User: How does an antibody grip a surface where exposed strand backbone and greasy side chains lie among charges of both signs? The target is the copper chaperone PCu(A)C from Roseisolibacter, possibly just one domain of it, and the binder is an Fv.

Target sequence: MYVAFALLADAANVAVDGKLNILGVFDALHAASFPAVHPRVNLVARFKGQASDVGTHRLGLQVTGPGGATLLGHEAQLNIQALPAGVTDVDIPLVQTFDLPLERPGPHTVLLLLDGRVVAQLPLAVQGTGAAPVPAFQPPPGTLLS

Starting Fv: VH: EVQLQQSGPELVKPGASVKMSCKASGYSFVFIEMHWVKQKPGQGLEWIGYIYPRNDETKYNEKFKGKATLTSDKSSSTAYMELSSLTSEDSAVYYCARGFPFDYWGQGTLVTVSA VL: DIVMTQSPATLSVTPGDRVSLSCRASQSVGELLHWYRQKSHESPRLLIKYGNFLESGIPSRFSGSGSGSDFTLSINSVEPEDVGVYYCQNNAERTITFGSGTKLEIK

Predicted starting complex, target first:
């Protein structure tokens, strides 16, 4: 079983038809001061596999900060339900919401582990700006919204 | 700086219980599992279990179920381990270590079970 | 439980020697294998995480290799301060297990 993609987002859900709705994909965060807790970070992933992957799996989440310092580390279960008749492929959308402690600015890494194996490694830049700037929307040249 | 400060050595009688502490500082205590490891004199390391302080979820090595009880106090950033029904086989140094991998370890608590 | 077999049990070396310590798992642990050194009367210290990533503050003479069930810790040029017991540790199952250790001594 492998990860087709993984990313961080402000919000996500899985629709009843299995489509992922993902809002506000990011690879950087800002905090006014440290230490801080950034609430409701969403790790979004899509797993692909085979019928032999049905069952219980170990899902690990780890976040490291500058210098390799561990900030968050926990393991949970991922249960893959029995497949419908005639379906031979596993295709599992995952949304994992967590609060992220931040101790100082700099490069961070979010690690996703499945059954003892690192399956995604997401860089996350954390900046200390004294404010949380959001880039103003700027339409591309020739945009219909001008 | 991350520090794990464990409680002092214990001399206890067979059949008694002991509760030891591991006070964490320098990081956000509730977000990282706290593990406990046993080491008998001159021997290797044996994993006991962990607690995840955010929700108090625990997991135990099957060998230590019924022997060890793990708890935490979020307000003091302290993890606890209680060992019950002590025998001479429980004489060891007990470490707390934040996981995984175990990047910081306490200094260890020596437990001596003596009649 | 995954049994971690370390060899040799004791390794006596001269400073400057290149050494390799072996850790074998009874079944695949993927990349979830970590290495620790415990000096006499001290707590263990993390050296290598996830098979081959050097922990911050650990000298570059240490390196790790391997995956699955066979792992090696290497010290390119042993120094006297490297004396201690080296443990491998898996985190691939719900029960964490350690190897029996390799004692590194200076002749």
């Amino acid at each position: 079983m492998y990860v087709a993609f993984a990313l961080l987002a402000d919000a996500a859900n899985v629709a009843v038809d299995g489509k992922l709705n993902i809002l506000g994909v990011f690879d950087a965060l800002h905090a006014a001061s440290f230490p801080a807790v950034h609430p409701r970070v969403n790790l979004v992933a899509r797993f692909k596999g085979q019928a032999s992957d049905v069952g219980t799996h170990r899902l690990g989440l780890q976040v490291t900060g500058p210098g390799g310092a561990t900030l968050l580390g926990h393991e949970a279960q991922l249960n893959i339900q029995a497949l419908p008749a005639g379906v031979t492929d596993v295709d599992i959308p995952l949304v994992q919401t967590f609060d992220l402690p931040l101790e100082r600015p700099g490069p961070h890494t979010v690690l996703l582990l499945l059954d003892g194996r690192v399956v995604a490694q997401l860089p996350l830049a954390v900046q200390g700006t004294g404010a949380a700037p959001v880039p103003a929307f700027q339409p591309p040249p020739g945009t219909l919204l001008s | 700086e991350v520090q794990l400060q464990q409680s002092g050595p214990e001399l206890v009688k067979p059949g008694a219980s002991v509760k030891m502490s591991c006070k964490a500082s320098g990081y956000s205590f509730v977000f990282i599992e706290m593990h406990w490891v046993k080491q008998k004199p001159g021997q290797g390391l044996e994993w006991i279990g962990y607690i995840y302080p955010r929700n108090d979820e625990t997991k135990y090595n099957e060998k230590f179920k019924g022997k060890a009880t793990l708890t935490s106090d979020k307000s003091s950033s302290t993890a606890y381990m209680e060992l019950s029904s002590l025998t001479s086989e429980d004489s060891a140094v007990y470490y707390c270590a934040r996981g995984f991998p175990f990047d910081y370890w306490g200094q260890g608590t020596l437990v001596t079970v003596s009649a | 439980d995954i049994v971690m077999t370390q060899s040799p049990a004791t390794l006596s070396v001269t400073p400057g020697d290149r050494v390799s310590l072996s850790c074998r798992a009874s079944q695949s642990v993927g990349e979830l294998l970590h290495w620790y050194r415990q000096k006499s009367h001290e707590s263990p210290r993390l050296l290598i995480k996830y098979g081959n990533f050097l922990e911050s503050g650990i000298p570059s003479r240490f390196s790790g290799s391997g995956s699955g069930s066979d792992f090696t810790l290497s010290i390119n040029s042993v120094e006297p301060e490297d004396v201690g017991v080296y443990y491998c540790q898996n985190n691939a199952e719900r029960t964490i297990t350690f190897g029996s250790g390799t004692k590194l001594e200076i002749k």

Model: It has to cover the nonpolar groups while finding partners for the polar ones it takes away from water. All structures and binding effects here are computed, not measured. Numbering runs sequentially along each chain; binder residues carry VH or VL, and the others belong to the target.

In the starting model, CDR-H1 lies along the strand from Thr70 to Glu75, with backbone hydrogen bonds to Gly73. CDR-H2 meets His74 and Asp99, while the VL loops reach Arg58, Gln62, Leu113 and Gly116. Each step is compared with the template, the best design so far.

User: What does VH p.Ser28Thr + VH p.Ile32Val do in CDR-H1?

Model: The pair is computed to be unfavorable, and the template stays. VH Ser28 rests against Pro101, and VH Ile32 against Thr70, Leu71 and Leu72. One mutation adds a methyl group and the other removes one, but the variant has no reliable predicted placement, so its contacts cannot explain the result.

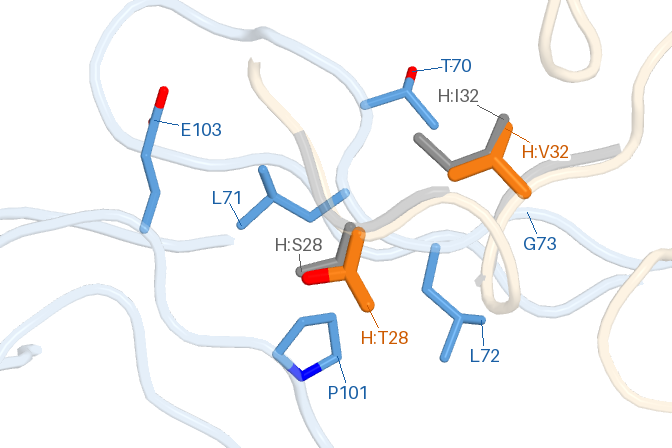
VH p.Ser28Thr + VH p.Ile32Val near Thr70, Leu71, Leu72 and Pro101, with old side chains gray, new ones orange and target residues blue. Each close-up shows one of several predicted models, with close polar atoms joined by dashes; only those that persist from model to model count as bonds in the text.

User: And VL p.Ile96Lys, in CDR-L3?

Model: This is computed to be strongly favorable and becomes the template. The isoleucine has no steady target contact, whereas the long, positive lysine forms a salt bridge with Glu75. That pairing plausibly outweighs the nearby like charge of Arg58. The interface also adjusts: VH Tyr50 hydrogen-bonds to the Glu75 backbone and VL Asn91 gains a bond to Arg58, while VH Arg98 releases Thr70 and VH Phe100 leaves Gly73 and His74.

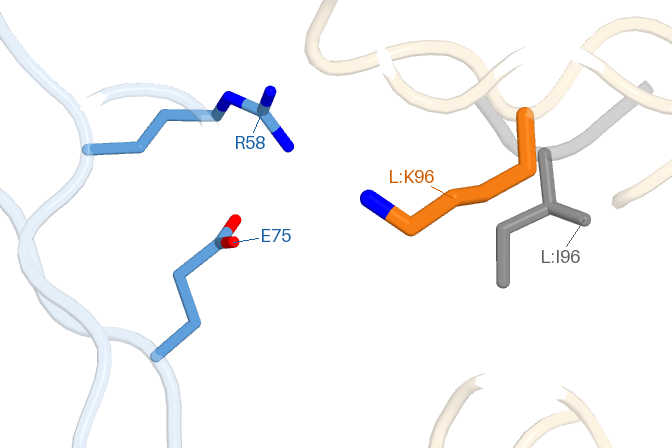
VL p.Ile96Lys with target Arg58 and Glu75.

User: How about VH p.Lys59Tyr in CDR-H2 + VL p.Arg94Asp in CDR-L3?

Model: Together they are computed to be strongly unfavorable, so neither is kept. VH Lys59 only grazes Gln77, and the tyrosine finds no steady partner. VL residue 94 trades a hydrogen bond to Gln77 for a salt bridge with Arg58. However, VL Asn91 loses its bonds to Arg58, and VH Glu33 ends up near the like-charged Glu75. The new salt bridge may come at the expense of an existing network, though either mutation could be responsible.

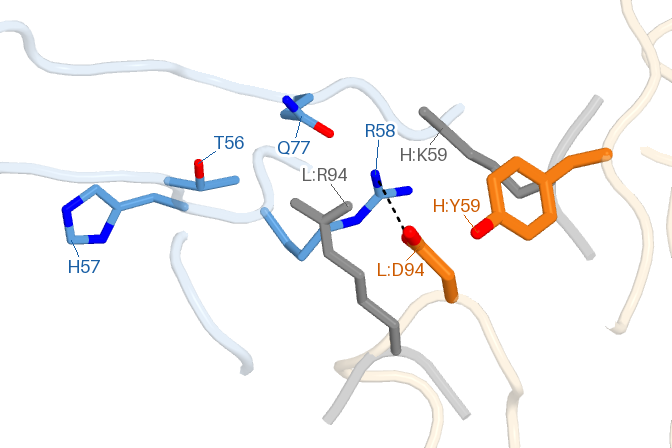
VH p.Lys59Tyr + VL p.Arg94Asp with target Arg58 and Gln77.

User: What follows from VH p.Ile32Thr + VH p.Asn55Pro?

Model: The outcome is computed to be strongly unfavorable, and the template stands. VH Ile32 covers Thr70 through Leu72, while VH Asn55 just brushes His74. Threonine could bring a hydroxyl against the leucines, and proline could strain CDR-H2. Both are guesses, since the model cannot place this variant with confidence.

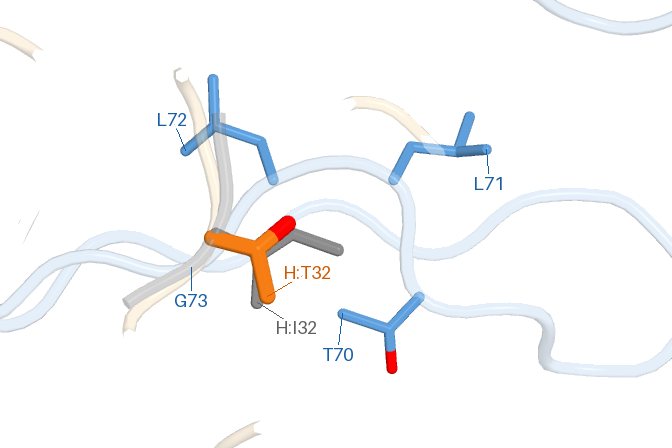
VH p.Ile32Thr, with the variant laid onto the template's pose, beside target Thr70, Leu71, Leu72 and Gly73.

User: What about VH p.Phe31Tyr + VL p.Glu93Ala?

Model: This combination is computed to be strongly unfavorable and is dropped. VH Phe31 sits against Val37, Leu72, Asp99 and Pro101, with its backbone bonded to Gly73; VL Glu93 is at the fringe of Arg58. The mutations add a ring hydroxyl and remove a negative charge, but no dependable pose emerges to show which matters.

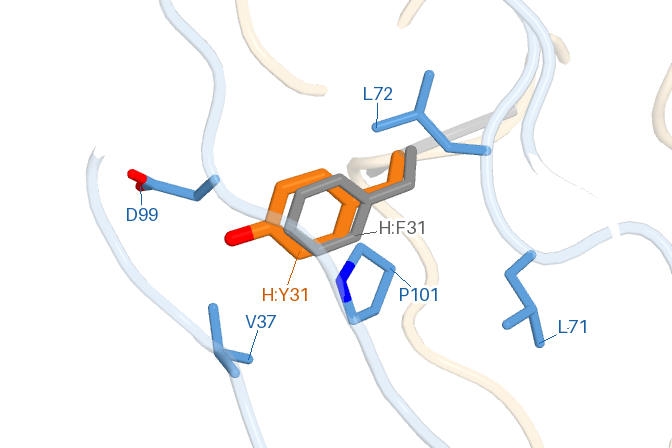
VH p.Phe31Tyr with target Val37, Leu72, Asp99 and Pro101.

User: In CDR-L1, how does VL p.Glu31Asn + VL p.Leu32Ala fare?

Model: It is computed to be favorable, and both mutations join VL Lys96 in the template. The glutamate has no steady partner, but VL Asn31 lies against Arg117 and hydrogen-bonds to the Val118 backbone. VL Ala32 keeps the leucine's contacts with Gly116 and Arg117. Elsewhere, VL Tyr50 gains Leu113, VH Phe100 regains His74 and VH Asp103 bonds to Thr70, while VH Tyr50 lets go of Glu75. Shorter side chains may let the loop settle closer, although the credit belongs to the pair.

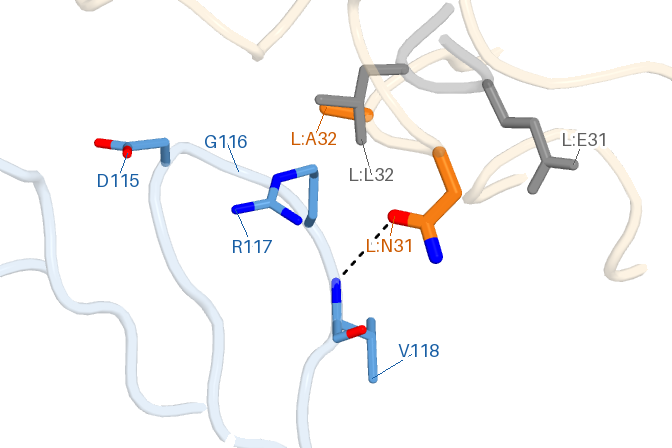
VL p.Glu31Asn + VL p.Leu32Ala with target Gly116, Arg117 and Val118.

User: What does VH p.Phe31Tyr do by itself?

Model: It is computed to be neutral, leaving the template as it is. Tyrosine loses Val37 but keeps Leu72, Asp99, Pro101 and the backbone bond to Gly73. Either ring apparently serves here. That casts suspicion on VL Ala93 or the combination in the earlier pair, though the template has changed since.

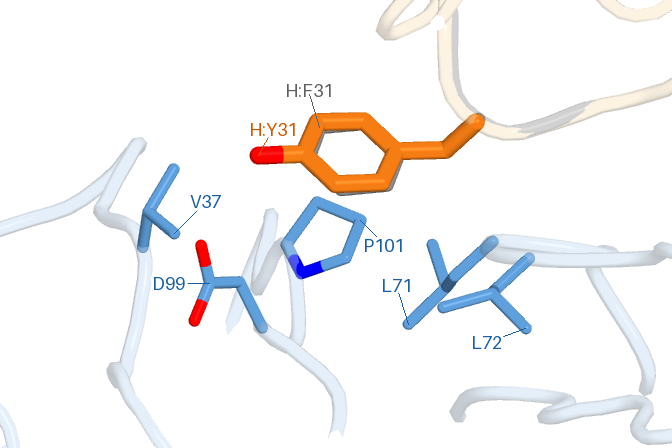
VH p.Phe31Tyr with target Val37, Leu72, Asp99 and Pro101.

User: And VL p.Asn91Thr, in CDR-L3?

Model: The effect is computed to be neutral, so asparagine stays. Threonine retains the backbone hydrogen bond to Arg58 and gives up the side-chain one. VH Phe100 slips off His74, and the VL Lys96 salt bridge to Glu75, which is not steady in the current template, reappears. These changes may offset one another.

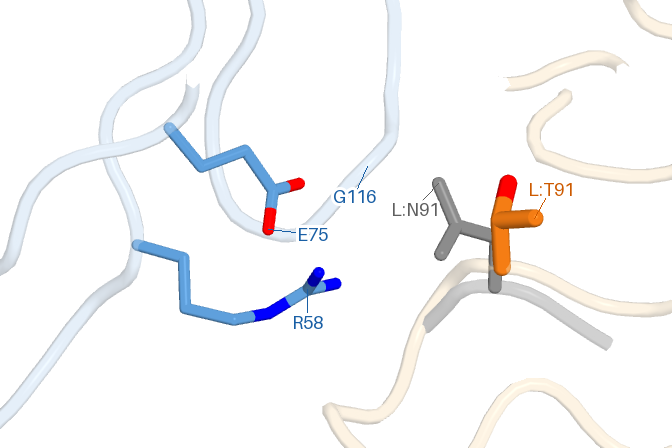
VL p.Asn91Thr with target Arg58, Glu75 and Gly116.

User: What happens with VH p.Ser28Arg + VH p.Phe31Tyr?

Model: They are computed to be neutral and are not carried forward. Where serine only skims Pro101 and Glu103, VH Arg28 lies against both, forms a salt bridge with Glu103 and bonds to the Ala36 backbone. VH Tyr31 keeps Leu72, Pro101 and Gly73 but loses Val37 and Asp99. The arginine's new bonds may barely repay the cost of shedding water and fixing a flexible side chain.

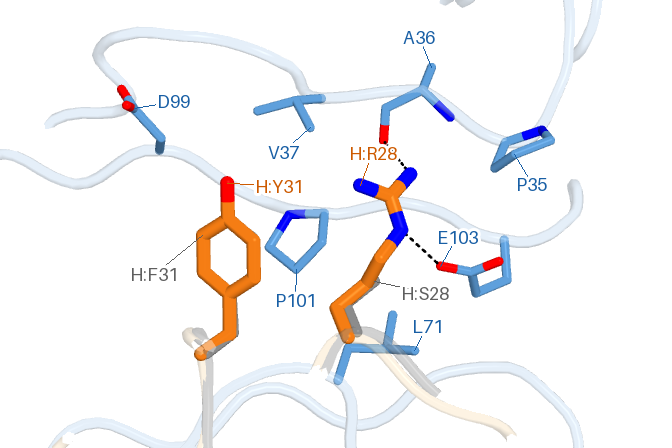
VH p.Ser28Arg + VH p.Phe31Tyr with target Ala36, Val37, Pro101 and Glu103.

User: Does VL p.Phe53Met in CDR-L2 change anything?

Model: It is computed to be neutral, and the template holds. The ring and the flexible methionine both only graze Gln121, so there seems little packing to gain or lose. VL Arg94 comes against Arg58 without evident benefit.

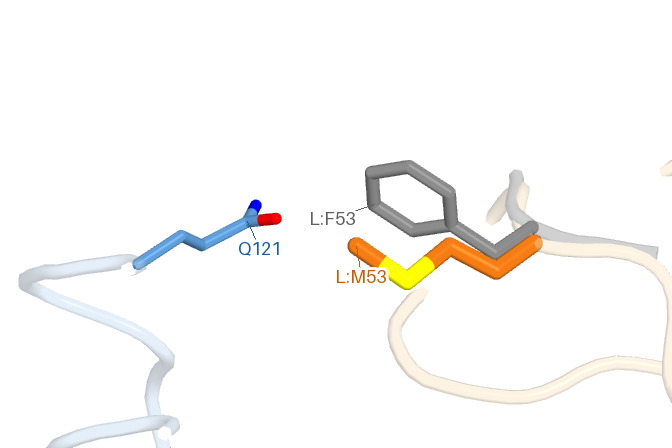
VL p.Phe53Met beside target Gln121.

User: How does CDR-H2 take VH p.Arg54Phe + VH p.Asn55Val?

Model: The pair is computed to be unfavorable and is set aside. VH Arg54 forms a salt bridge with Asp99, whereas phenylalanine hardly reaches that residue and cannot balance its charge. VH residue 55 has no steady contact as asparagine or valine. The lost salt bridge is the likelier cause, but the branched valine might also disturb the loop.

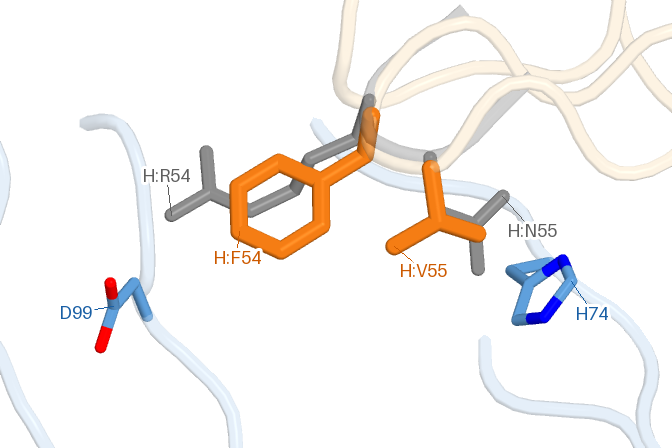
VH p.Arg54Phe + VH p.Asn55Val with target His74 and Asp99.

User: What about VH p.Ile32Val alone?

Model: On its own it is computed to be neutral, and isoleucine remains. The shorter valine still covers Thr70 and Leu72 but loses Leu71, while VH Arg98 moves against Thr70. A smaller nonpolar group seems adequate in this template, so valine cannot simply be blamed for the result with VH Thr28.

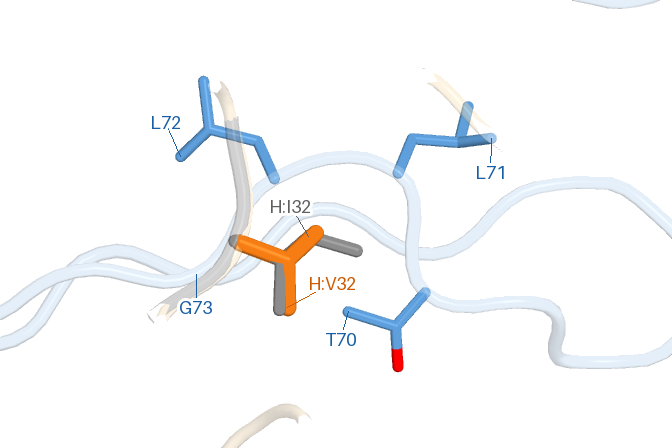
VH p.Ile32Val with target Thr70, Leu71, Leu72 and Gly73.

User: And VH p.Gly26Ala in CDR-H1 + VL p.Asn91Tyr?

Model: This step is computed to be neutral, so neither is adopted. VH residue 26 stays at the edge of Glu103. VL Tyr91, like threonine, keeps only the backbone bond to Arg58, suggesting that the main chain matters most there. VL Lys96 again pairs with Glu75, but the negative VH Glu33 also comes close to it.

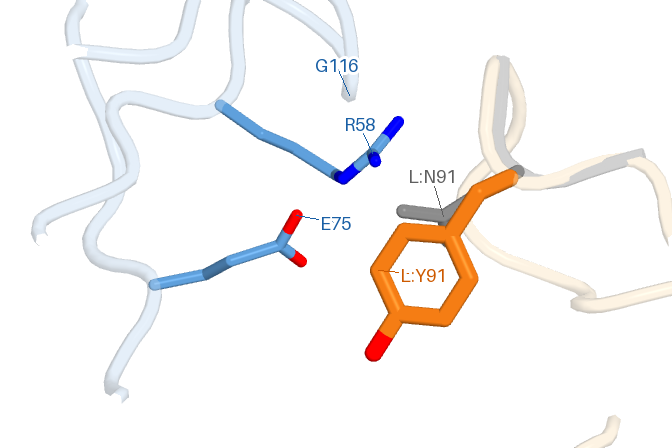
VL p.Asn91Tyr with target Arg58, Glu75 and Gly116.

User: What comes of VH p.Phe100Leu in CDR-H3 + VL p.Glu93Ser?

Model: The two are computed to be neutral together, and the template is unchanged. Leucine keeps the backbone hydrogen bond to Gln62 but loses the ring's packing against His74, Glu75 and Leu113. VL Ser93, like the glutamate, makes only glancing contact with Arg58. From the pair alone, a gain could be hiding a loss.

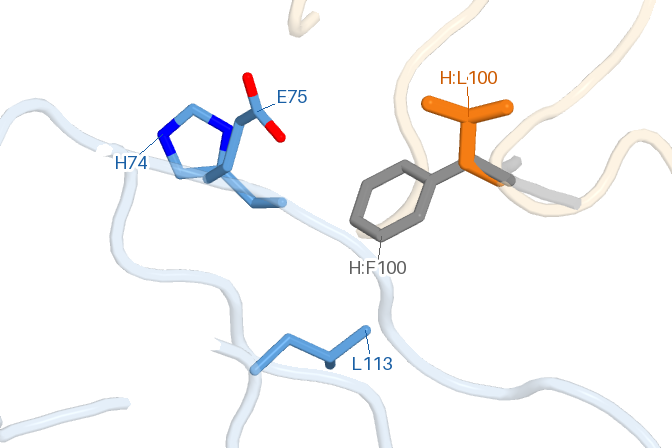
VH p.Phe100Leu with target His74, Glu75 and Leu113.

User: Then what does VL p.Glu93Ser do separately?

Model: It too is computed to be neutral and is not retained. A passing contact with Arg58 becomes a backbone hydrogen bond to it, without a predicted gain. The negative charge at VL 93 appears dispensable, so charge loss alone is a poor explanation for the pair containing VL Ala93.

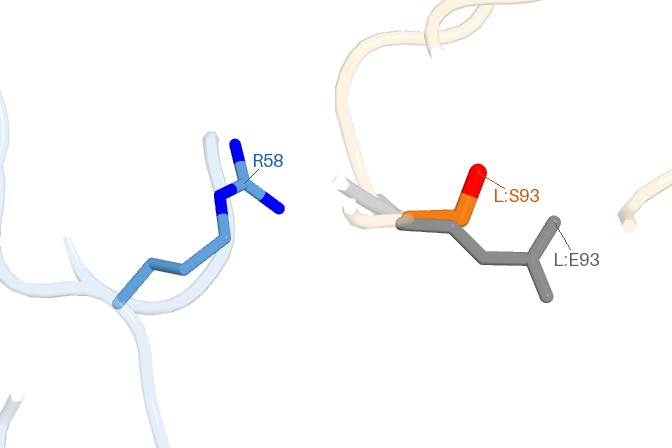
VL p.Glu93Ser beside target Arg58.

User: And VH p.Phe100Leu separately?

Model: Again the result is computed to be neutral, and phenylalanine stays. The packing on His74, Glu75 and Leu113 disappears while the backbone bond to Gln62 persists. So the pair shows no sign of hidden compensation, and the ring seems to contribute less than its contacts suggest.

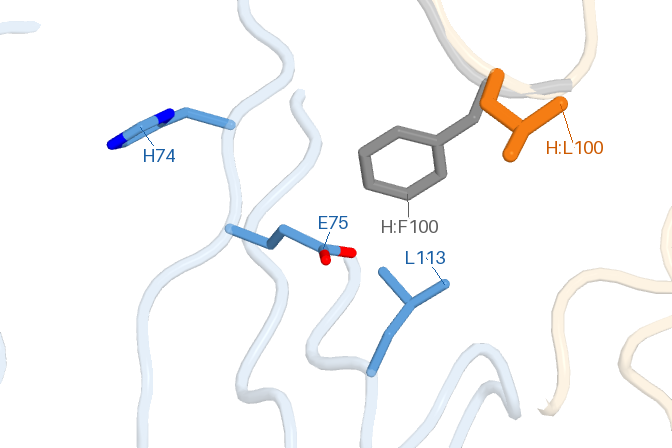
VH p.Phe100Leu with target His74, Glu75 and Leu113.

User: What does VL p.Phe53Thr do?

Model: It is computed to be neutral and is not taken up. The small, polar threonine loses even the faint contact with Gln121. As methionine is also tolerated, this position probably lies outside the working interface.

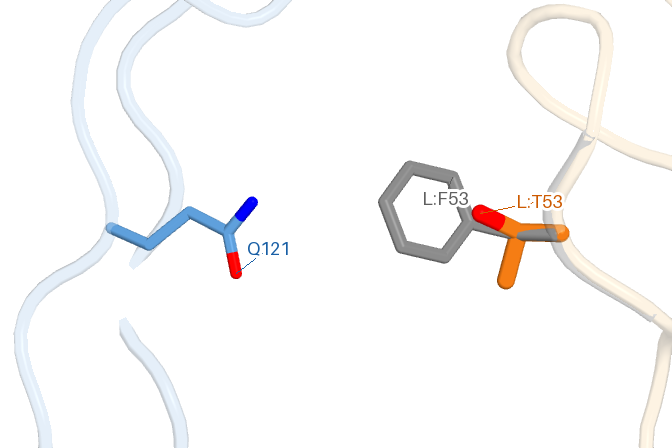
VL p.Phe53Thr beside target Gln121.

User: Which design comes out best, and what does this target want?

Model: The best carries VL p.Glu31Asn + VL p.Leu32Ala + VL p.Ile96Lys, with VH unchanged. Its modelled interface is confident, and it is computed to be strongly favorable relative to the start.

Final Fv: VH: EVQLQQSGPELVKPGASVKMSCKASGYSFVFIEMHWVKQKPGQGLEWIGYIYPRNDETKYNEKFKGKATLTSDKSSSTAYMELSSLTSEDSAVYYCARGFPFDYWGQGTLVTVSA VL: DIVMTQSPATLSVTPGDRVSLSCRASQSVGNALHWYRQKSHESPRLLIKYGNFLESGIPSRFSGSGSGSDFTLSINSVEPEDVGVYYCQNNAERTKTFGSGTKLEIK

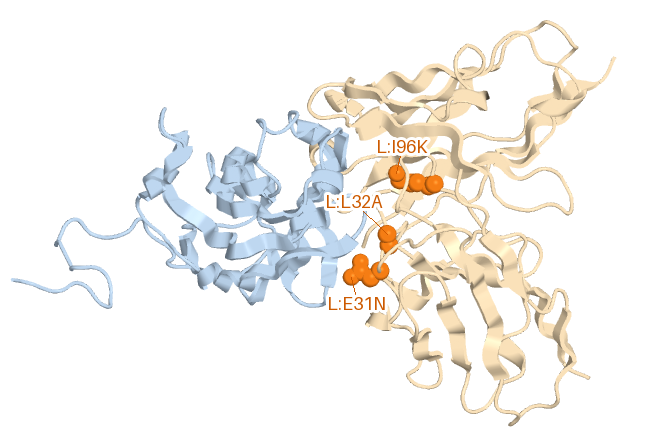
The whole final complex, with the target pale blue, the binder pale orange and side chains that differ from the start as orange spheres.

The predictions favor a CDR-H1 bonded to the strand at Gly73, with an aromatic ring at VH 31 over Leu72 and Pro101 and a branched nonpolar side chain at VH 32. VH Glu33, Tyr52 and Glu57 surround His74, though none is varied. Arginine at VH 54 appears worth keeping opposite Asp99.

In VL, they favor lysine at 96, within reach of Glu75, although its salt bridge comes and goes and is absent from the final model. They also favor asparagine at 31 with alanine at 32 along Gly116 to Val118. VL 91 and VH 100 bond through their backbones and tolerate the side chains tried, while swaps at VL 53 make little difference.

The predictions argue against disrupting the CDR-L3 bonds to Arg58, making VH 54 and 55 both nonpolar, or combining VH Thr32 with VH Pro55. The pairings of VH Thr28 with VH Val32 and of VH Tyr31 with VL Ala93 also warrant caution. An extra salt bridge is not enough to expect tighter binding, especially if it displaces hydrogen bonds already in place.